# Tuning an antibody Fv against molybdopterin converting factor subunit 1

The target is molybdopterin converting factor subunit 1 from Rhodobacterales.

Target sequence: MQVYYFSWVREKVGTGQEEIQTNSNTVKDLIDELSSKGENYTLAFSNLEHIKVAVDQVFVSDFNHPIKNAKEIAFFPPVTGG

Starting Fv, numbered sequentially along each chain: VH: DVQLQESGPSLVKPSQTLSLTCSVTGDTSTIYYVSWIRKFPGNRLEYMGYVTLSGGTNYNPSLKSRISITRDTSKNQYYLDLNSVTTEDTATYYCANDEMDYWGQGTLVTVSA VL: DIVLTQSPATLSVTPGNSVSLSCRASQSVIISLHWYQQKSHESPRLLIKFKELLHSGIPSRFSGSGSGTDFTLSINSVETEDFGMYFCQQDHGSPYTFGGGTKLEIK

Here is the predicted structure of the unmutated complex.
């Protein structure tokens, strides 16, 4: 699965994209897995109110959204919130 | 909220270095990097590059041999240096925050003998 | 470089009518396509971030759609204050690039 990071999320993580082999079933499970990869990831995902997600380029608001069949996931900041 | 403002000379001679300063005020704690963008005569916009708070940079490859973007975090200032300018570098120069939702007012720099 | 091609170059509209502006990318930018308005002698103003997210303070008559390589900015019931230049911008691939712009003018 390809994971993309945009804007300040990219800068905090340290890369704009990576391939992840994962057994995570939902967006939330993936975020927990990514947050544990290192301090930069922990900081990037420290406040989920500041993270928006797209699964296969479709925006999702529910972090319980399934990802088992997803080809790509994007994490990016909300435009209207700081 | 954040305010950005460009400053520097409005006229630079060919072969010289164009040097500009972006001064950032307001809630600077929300800025992770600062971008420089220029607008040529004829309404063409070019993204020049950015610098992060840690000093990491990302430059447009077309400018990589001539561009330097730096910062002084204690002053909340970000600097653009463009070496060996020609008349084709005449443009309005902008700085913007990481989300590019706050922009400076822009400064017109003319490169002329 | 990822080339963003905007069409039409100029769009003439009577206030009150609706319009759509196109931006096509030479390769996928995923969701990382943003829309700006720029009026004469002003700095660019962010309208839409990440293809469809309306920026704070932008009227709801503006909306964005599309994905991958084909994106659209829509303005429902154009008002006189909407005339000016519109640019799309991508920050997925380095270097980041802008489209050539669409001029929206009164018919």
């Amino acid at each position: 699965m390809q994971v993309y990071y945009f804007s300040w999320v990219r800068e905090k993580v340290g890369t704009g994209q990576e391939e992840i082999q994962t057994n995570s079933n939902t967006v939330k499970d993936l975020i927990d897995e990514l947050s544990s990869k290192g301090e930069n990831y922990t900081l990037a995902f420290s406040n989920l109110e500041h993270i928006k997600v797209a699964v296969d380029q479709v925006f999702v608001s529910d972090f319980n959204h399934p990802i088992k069949n997803a080809k790509e996931i994007a994490f990016f900041p909300p435009v209207t919130g700081g | 909220d954040v305010q950005l403002q460009e400053s520097g000379p409005s006229l630079v001679k060919p072969s010289q270095t164009l040097s500009l300063t972006c001064s950032v005020t307001g809630d600077t704690s929300t800025i992770y990097y600062v971008s420089w963008i220029r607008k040529f005569p004829g309404n063409r916009l070019e993204y020049m590059g950015y610098v992060t708070l840690s000093g990491g940079t990302n430059y447009n490859p077309s400018l990589k041999s001539r561009i330097s973007i730096t910062r002084d975090t204690s002053k909340n200032q970000y600097y653009l240096d463009l070496n060996s300018v020609t008349t084709e570098d005449t443009a309005t120069y902008y700085c913007a925050n990481d989300e590019m939702d706050y922009w400076g007012q822009g400064t017109l720099v003319t490169v002329s003998a | 470089d990822i080339v963003l091609t905007q069409s039409p170059a100029t769009l003439s509209v009577t206030p009150g009518n609706s319009v759509s502006l196109s931006c096509r990318a030479s390769q996928s930018v995923i969701i990382s396509l943003h829309w700006y308005q720029q009026k004469s002698h002003e700095s660019p103003r962010l309208l839409i971030k990440f293809k469809e997210l309306l920026h704070s303070g932008i009227p709801s008559r503006f909306s964005g759609s599309g994905s991958g390589t084909d994106f659209t900015l829509s303005i429902n019931s154009v008002e006189t204050e909407d005339f000016g230049m519109y640019f799309c911008q991508q920050d997925h691939g380095s270097p980041y690039t802008f489209g050539g712009g669409t001029k929206l003018e009164i018919k």

Every structure and binding effect described here comes from computation, not measurement.

## The light chain's CDR-L1 and CDR-L2

Q: Does light L53E, in CDR-L2, hurt or help binding to the target?

A: Neither, by prediction. Leucine packs against target K52, F59 and V79. Glutamate keeps the F59 and V79 contacts and forms a salt bridge with K52, but the cost of shedding water from the charged groups may cancel that gain. The starting design remains the template, the best design so far and the base for each new variant.

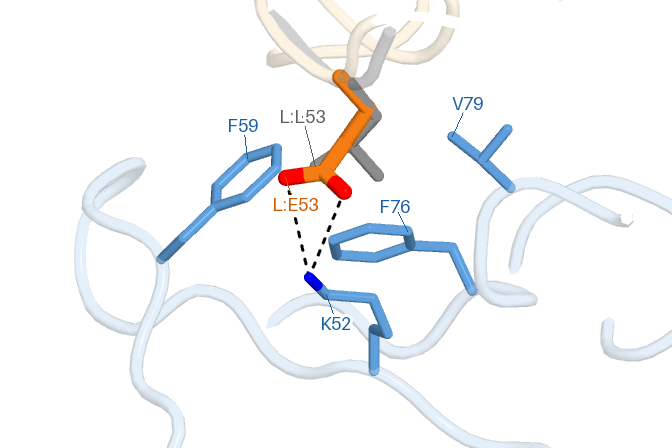
Light L53E is shown near target K52, F59, F76 and V79, with the old side chain gray, the new one orange and target residues blue. These views use one predicted model apiece and draw its polar contacts as dashes; the text goes by what most predictions agree on, which may be fewer bonds.

Q: Can you tell whether light I31L, in CDR-L1, damages the interface?

A: Yes, predicted binding suffers badly. Isoleucine nestles among target F6, Q57, F59 and F76, whereas the leucine variant cannot be placed reliably on the target. The two side chains are equally large and similarly hydrophobic, so the position of the branch probably matters. The template keeps isoleucine.

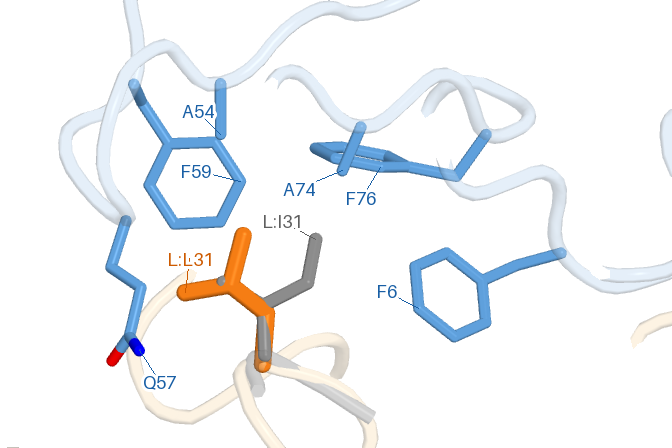
Light I31L is shown with target F6, Q57, F59 and F76.

Q: Is the interaction likely to be reinforced by light S28V, in CDR-L1?

A: No, it is likely undermined. Serine has no lasting contact with the target, yet the valine variant's binding position is uncertain. The contacts do not explain this, though valine might disturb the loop that presents light I30 and I31. The mutation is dropped.

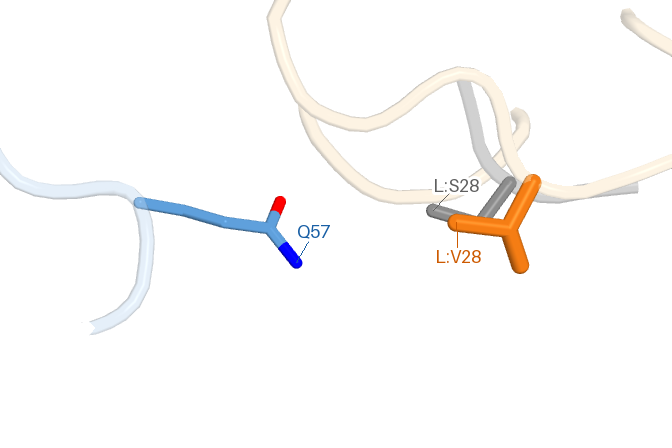
Light S28V is shown near target Q57.

## Heavy and light loops across the binding face

Q: Do heavy T52W, in CDR-H2, and light L54Q, in CDR-L2, hurt or help binding?

A: They are predicted to hurt it severely. In the template, heavy T52 only grazes target E11, and light L54 grazes target V79. The variant has no dependable binding geometry. Tryptophan may be too bulky, or glutamine may unsettle its loop, but the effects cannot be separated. Neither is kept.

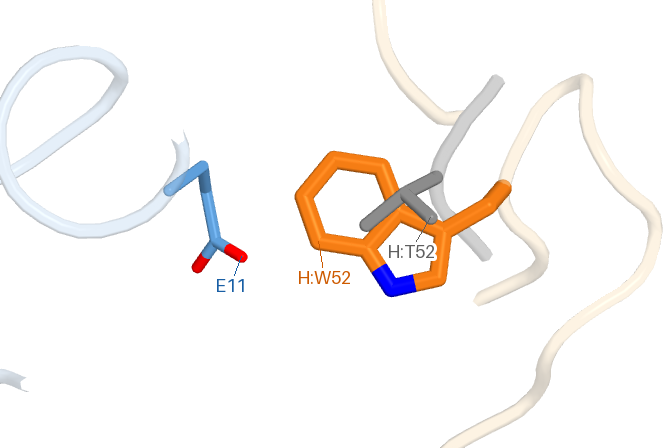
Heavy T52W is shown beside target E11.

Q: Would light I31Q, in CDR-L1, with light K51A, in CDR-L2, damage the interface?

A: Yes, binding likely suffers greatly. Light I31 fills the aromatic patch, while light K51 hydrogen-bonds to the backbone of target Q57 and lies against F59. The variant's placement is unreliable. Glutamine brings a polar group to a greasy site, and alanine cannot make lysine's hydrogen bond, so either could be responsible. The template stands.

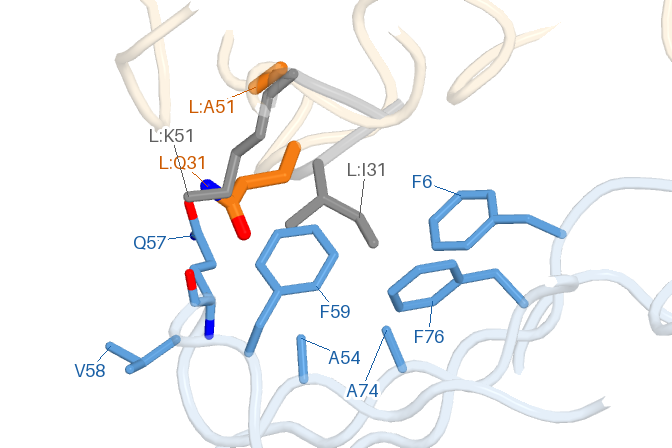
Light I31Q and K51A are overlaid on the template's pose near target F6, Q57, F59 and F76.

Q: Is the interaction likely to be strengthened by heavy E99N, in CDR-H3, and light H92L, in CDR-L3?

A: No, it is likely left much as it is. Heavy E99 hydrogen-bonds to target S7 and packs against P77, while the shorter asparagine only brushes S7, P77 and P78. Leucine at light 92 covers target Y4 and F6, as histidine does.

Elsewhere, light I30 loses target F6, light H55 loses V79, and light G68 loses its backbone hydrogen bond to Q57. These contacts may be dispensable, or leucine may compensate. The pair is not adopted.

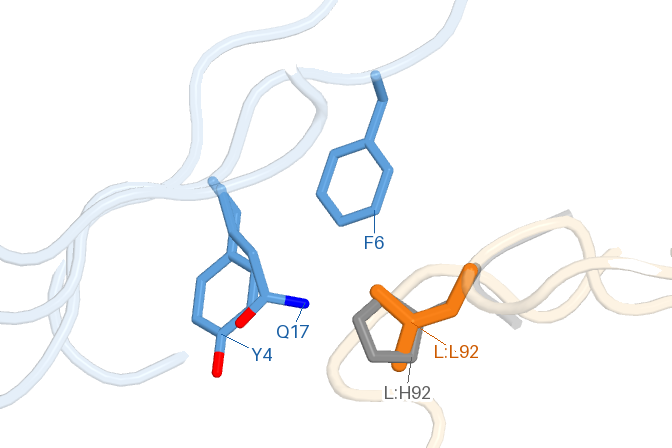
Light H92L is shown with target Y4, F6 and Q17.

Q: Do light F50D and light K51P, both in CDR-L2, hurt or help binding?

A: They hurt predicted binding heavily. Light F50 sits against target F6, F59, F76 and P77, and light K51 reaches the Q57 backbone. No trustworthy complex emerges for the variant. Aspartate would put a charge among hydrophobic rings, while proline removes the lysine's hydrogen bond and may bend the loop. Both are plausible causes, and both are discarded.

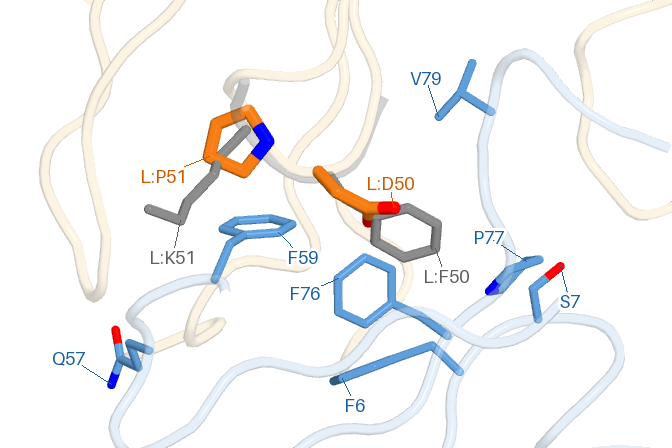
Light F50D and K51P are overlaid on the template's pose near target F6, Q57, F59, F76 and P77.

## The target's helix and C-terminal tail

Q: Can you tell whether heavy Y32H, in CDR-H1, and light H55D, in CDR-L2, damage the interface?

A: No, they likely benefit binding greatly. Heavy Y32 rests on W8 and K12 in the target's helix, and the smaller histidine keeps only W8. At light 55, aspartate touches target V79 just as histidine does. These contacts do not account for so large a change, and neither mutation is tested alone. Both enter the new template.

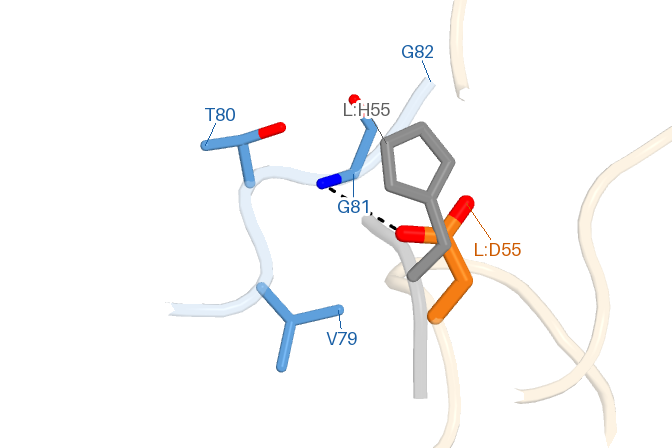
Light H55D is shown beside target V79, T80, G81 and G82.

Q: Is the interaction likely to be reinforced by heavy E99Q, in CDR-H3, and light K51R, in CDR-L2?

A: Yes, it is likely reinforced. Glutamine stays against target P77 but gives up glutamate's hydrogen bond to S7. Arginine keeps the hydrogen bond to the target Q57 backbone without lysine's packing on F59. Heavy Y50 also loses its hydrogen bond to target E11.

Since contacts are lost, the reason is unclear. Removing a charge beside P77 could help, as could arginine's broader hydrogen-bonding group. The pair joins the template.

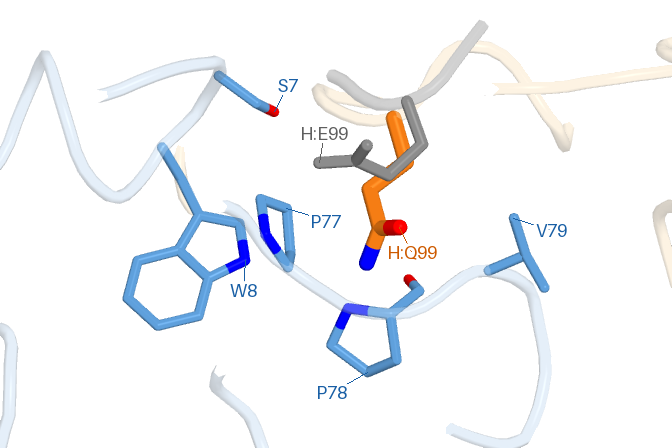
Heavy E99Q is shown with target S7, W8, P77, P78 and V79.

Q: Do heavy Y102R, in CDR-H3, and light D91S, in CDR-L3, hurt or help binding?

A: They are predicted to hurt. Heavy Y102 lightly touches target T80, and arginine finds no steady partner. Light 91 keeps its backbone hydrogen bond to target R10, which needs no particular side chain. Heavy D101 gains contact with T80, while light I31 loses target F6. That lost packing, or the removal of a negative charge near R10, may contribute. The template is unchanged.

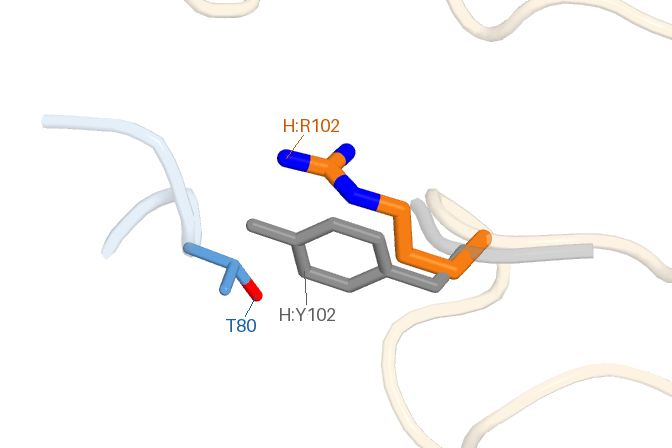
Heavy Y102R is shown near target T80.

## Around target F6, S7 and R10

Q: Would light F50W, in CDR-L2, damage the interface?

A: No, it likely benefits binding. In the current template, phenylalanine contacts target F6, F76 and P77. Tryptophan keeps these, extends to S7 and F59, and hydrogen-bonds to the P77 backbone. Its larger ring probably fills the site more fully, and its ring NH offers a donor that phenylalanine lacks. This single mutation is carried forward.

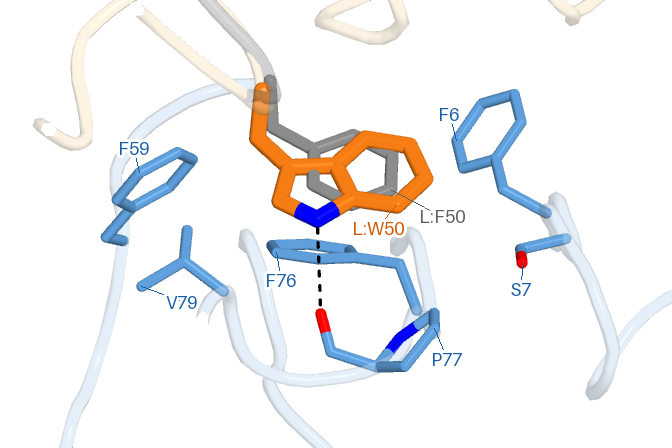
Light F50W is shown with target F6, S7, F59, F76 and P77.

Q: Is the interaction likely to be strengthened by light D91E and light Y96E, both in CDR-L3?

A: Yes, it is likely strengthened. Light D91 meets target R10 through a backbone hydrogen bond. The longer glutamate forms a salt bridge with R10 and hydrogen-bonds to the target S7 backbone. Light 96 loses tyrosine's hydrogen bond to R10 and no longer holds a steady contact, but heavy Y50 gains a hydrogen bond to that arginine.

Glutamate's extra reach at light 91 is an appealing explanation, although only the pair is tested. Both go into the template.

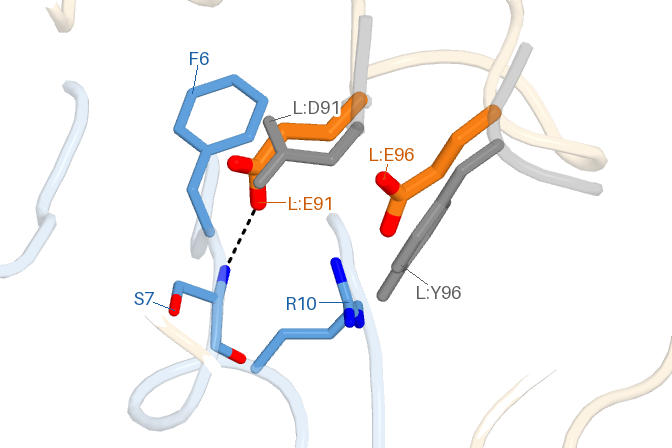
Light D91E and Y96E are shown with target F6, S7 and R10.

Q: Do heavy Y33S, in CDR-H1, and heavy Y102A, in CDR-H3, hurt or help binding?

A: They hurt predicted binding. In this template, heavy Y33 hydrogen-bonds to target S7 and packs against S7 and E11, while heavy Y102 rests on target G82. Neither small replacement maintains a contact, and heavy Y50 loses its hydrogen bond to target R10. Removing the rings probably leaves gaps, though their separate costs are unknown. Both tyrosines stay.

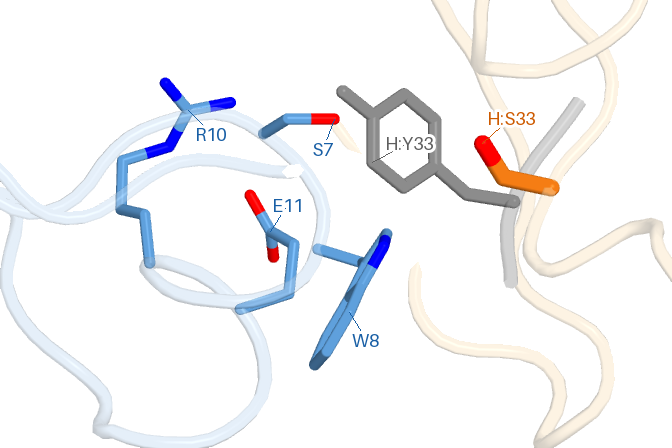
Heavy Y33S is shown with target S7, W8, R10 and E11.

## The light-chain rim

Q: Can you tell whether light L54I, in CDR-L2, damages the interface?

A: No, binding likely holds. Leucine and isoleucine both just skim target V79. Moving the branch probably matters little here because, unlike light 31, this position has no close fit with the target to preserve. The template keeps leucine.

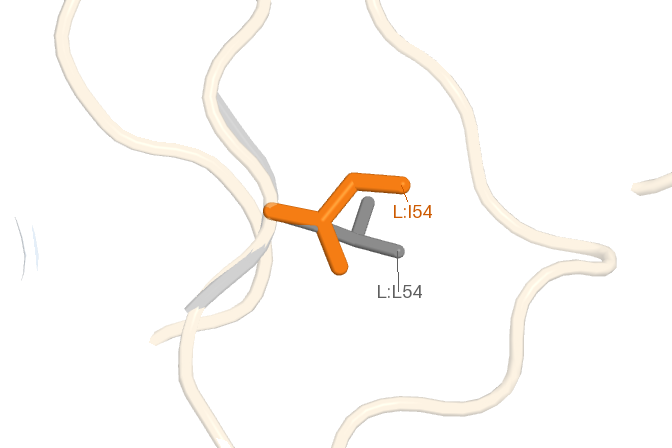
Light L54I is shown, with no target residue near enough to draw.

Q: Is the interaction likely to be reinforced by light I30V, in CDR-L1?

A: No, it is likely left as is. Valine packs against target Y4, F6 and Q57, just as isoleucine does, which suggests that the extra carbon contributes little. The template keeps isoleucine.

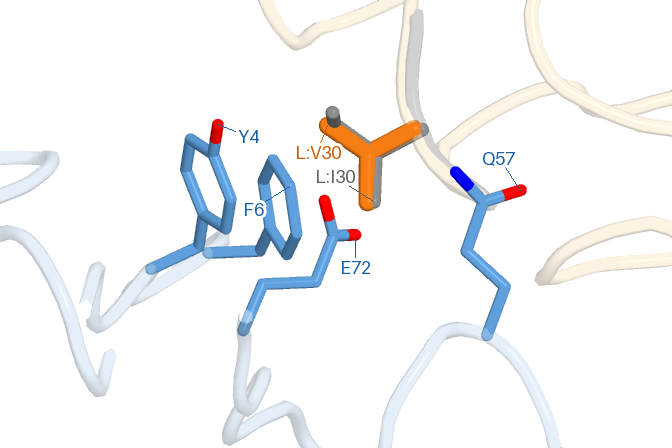
Light I30V is shown with target Y4, F6, Q57 and E72.

## What this target wants

The best design carries heavy Y32H and E99Q with light F50W, K51R, H55D, D91E and Y96E. It is predicted to bind far better than the starting Fv, and its interface is modelled with confidence.

Final sequence: VH: DVQLQESGPSLVKPSQTLSLTCSVTGDTSTIHYVSWIRKFPGNRLEYMGYVTLSGGTNYNPSLKSRISITRDTSKNQYYLDLNSVTTEDTATYYCANDQMDYWGQGTLVTVSA VL: DIVLTQSPATLSVTPGNSVSLSCRASQSVIISLHWYQQKSHESPRLLIKWRELLDSGIPSRFSGSGSGTDFTLSINSVETEDFGMYFCQQEHGSPETFGGGTKLEIK

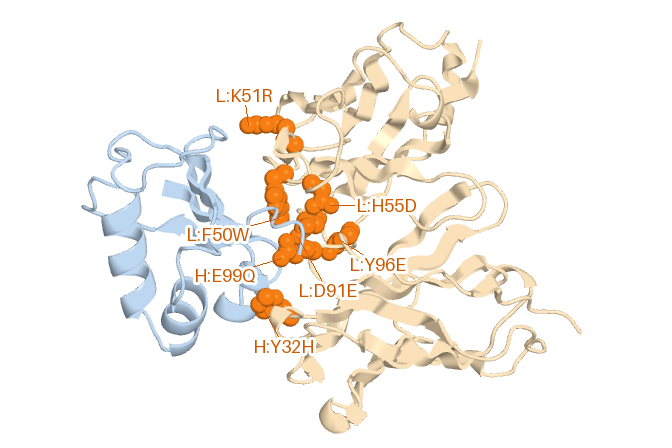
The final complex is shown with the target pale blue, the binder pale orange and the side chains that differ from the start as orange spheres.

The predictions favor a close hydrophobic fit on the patch formed by target F6, F59, F76 and P77. That means isoleucine at light 31 and tryptophan at light 50, which also hydrogen-bonds to the P77 backbone. Beside them, light 51 suits a long hydrogen-bond donor, such as arginine, that reaches the target Q57 backbone.

Around target S7, R10 and E11, the favored design uses polar groups with reach: glutamate at light 91 and tyrosines at heavy 33 and 50. It also has histidine at heavy 32 against target W8, glutamine at heavy 99 against P77 and aspartate at light 55, though each is supported only as part of a pair. Light 30, 53 and 54 tolerate the replacements V, E and I respectively, without predicted gain.

The predictions argue against reshaping light I31 or putting valine at light 28. On the weaker evidence of paired mutations, they also disfavor charge at light 50, alanine or proline at light 51, tryptophan at heavy 52, glutamine at light 54, serine at light 91, and loss of the tyrosines at heavy 33 and 102.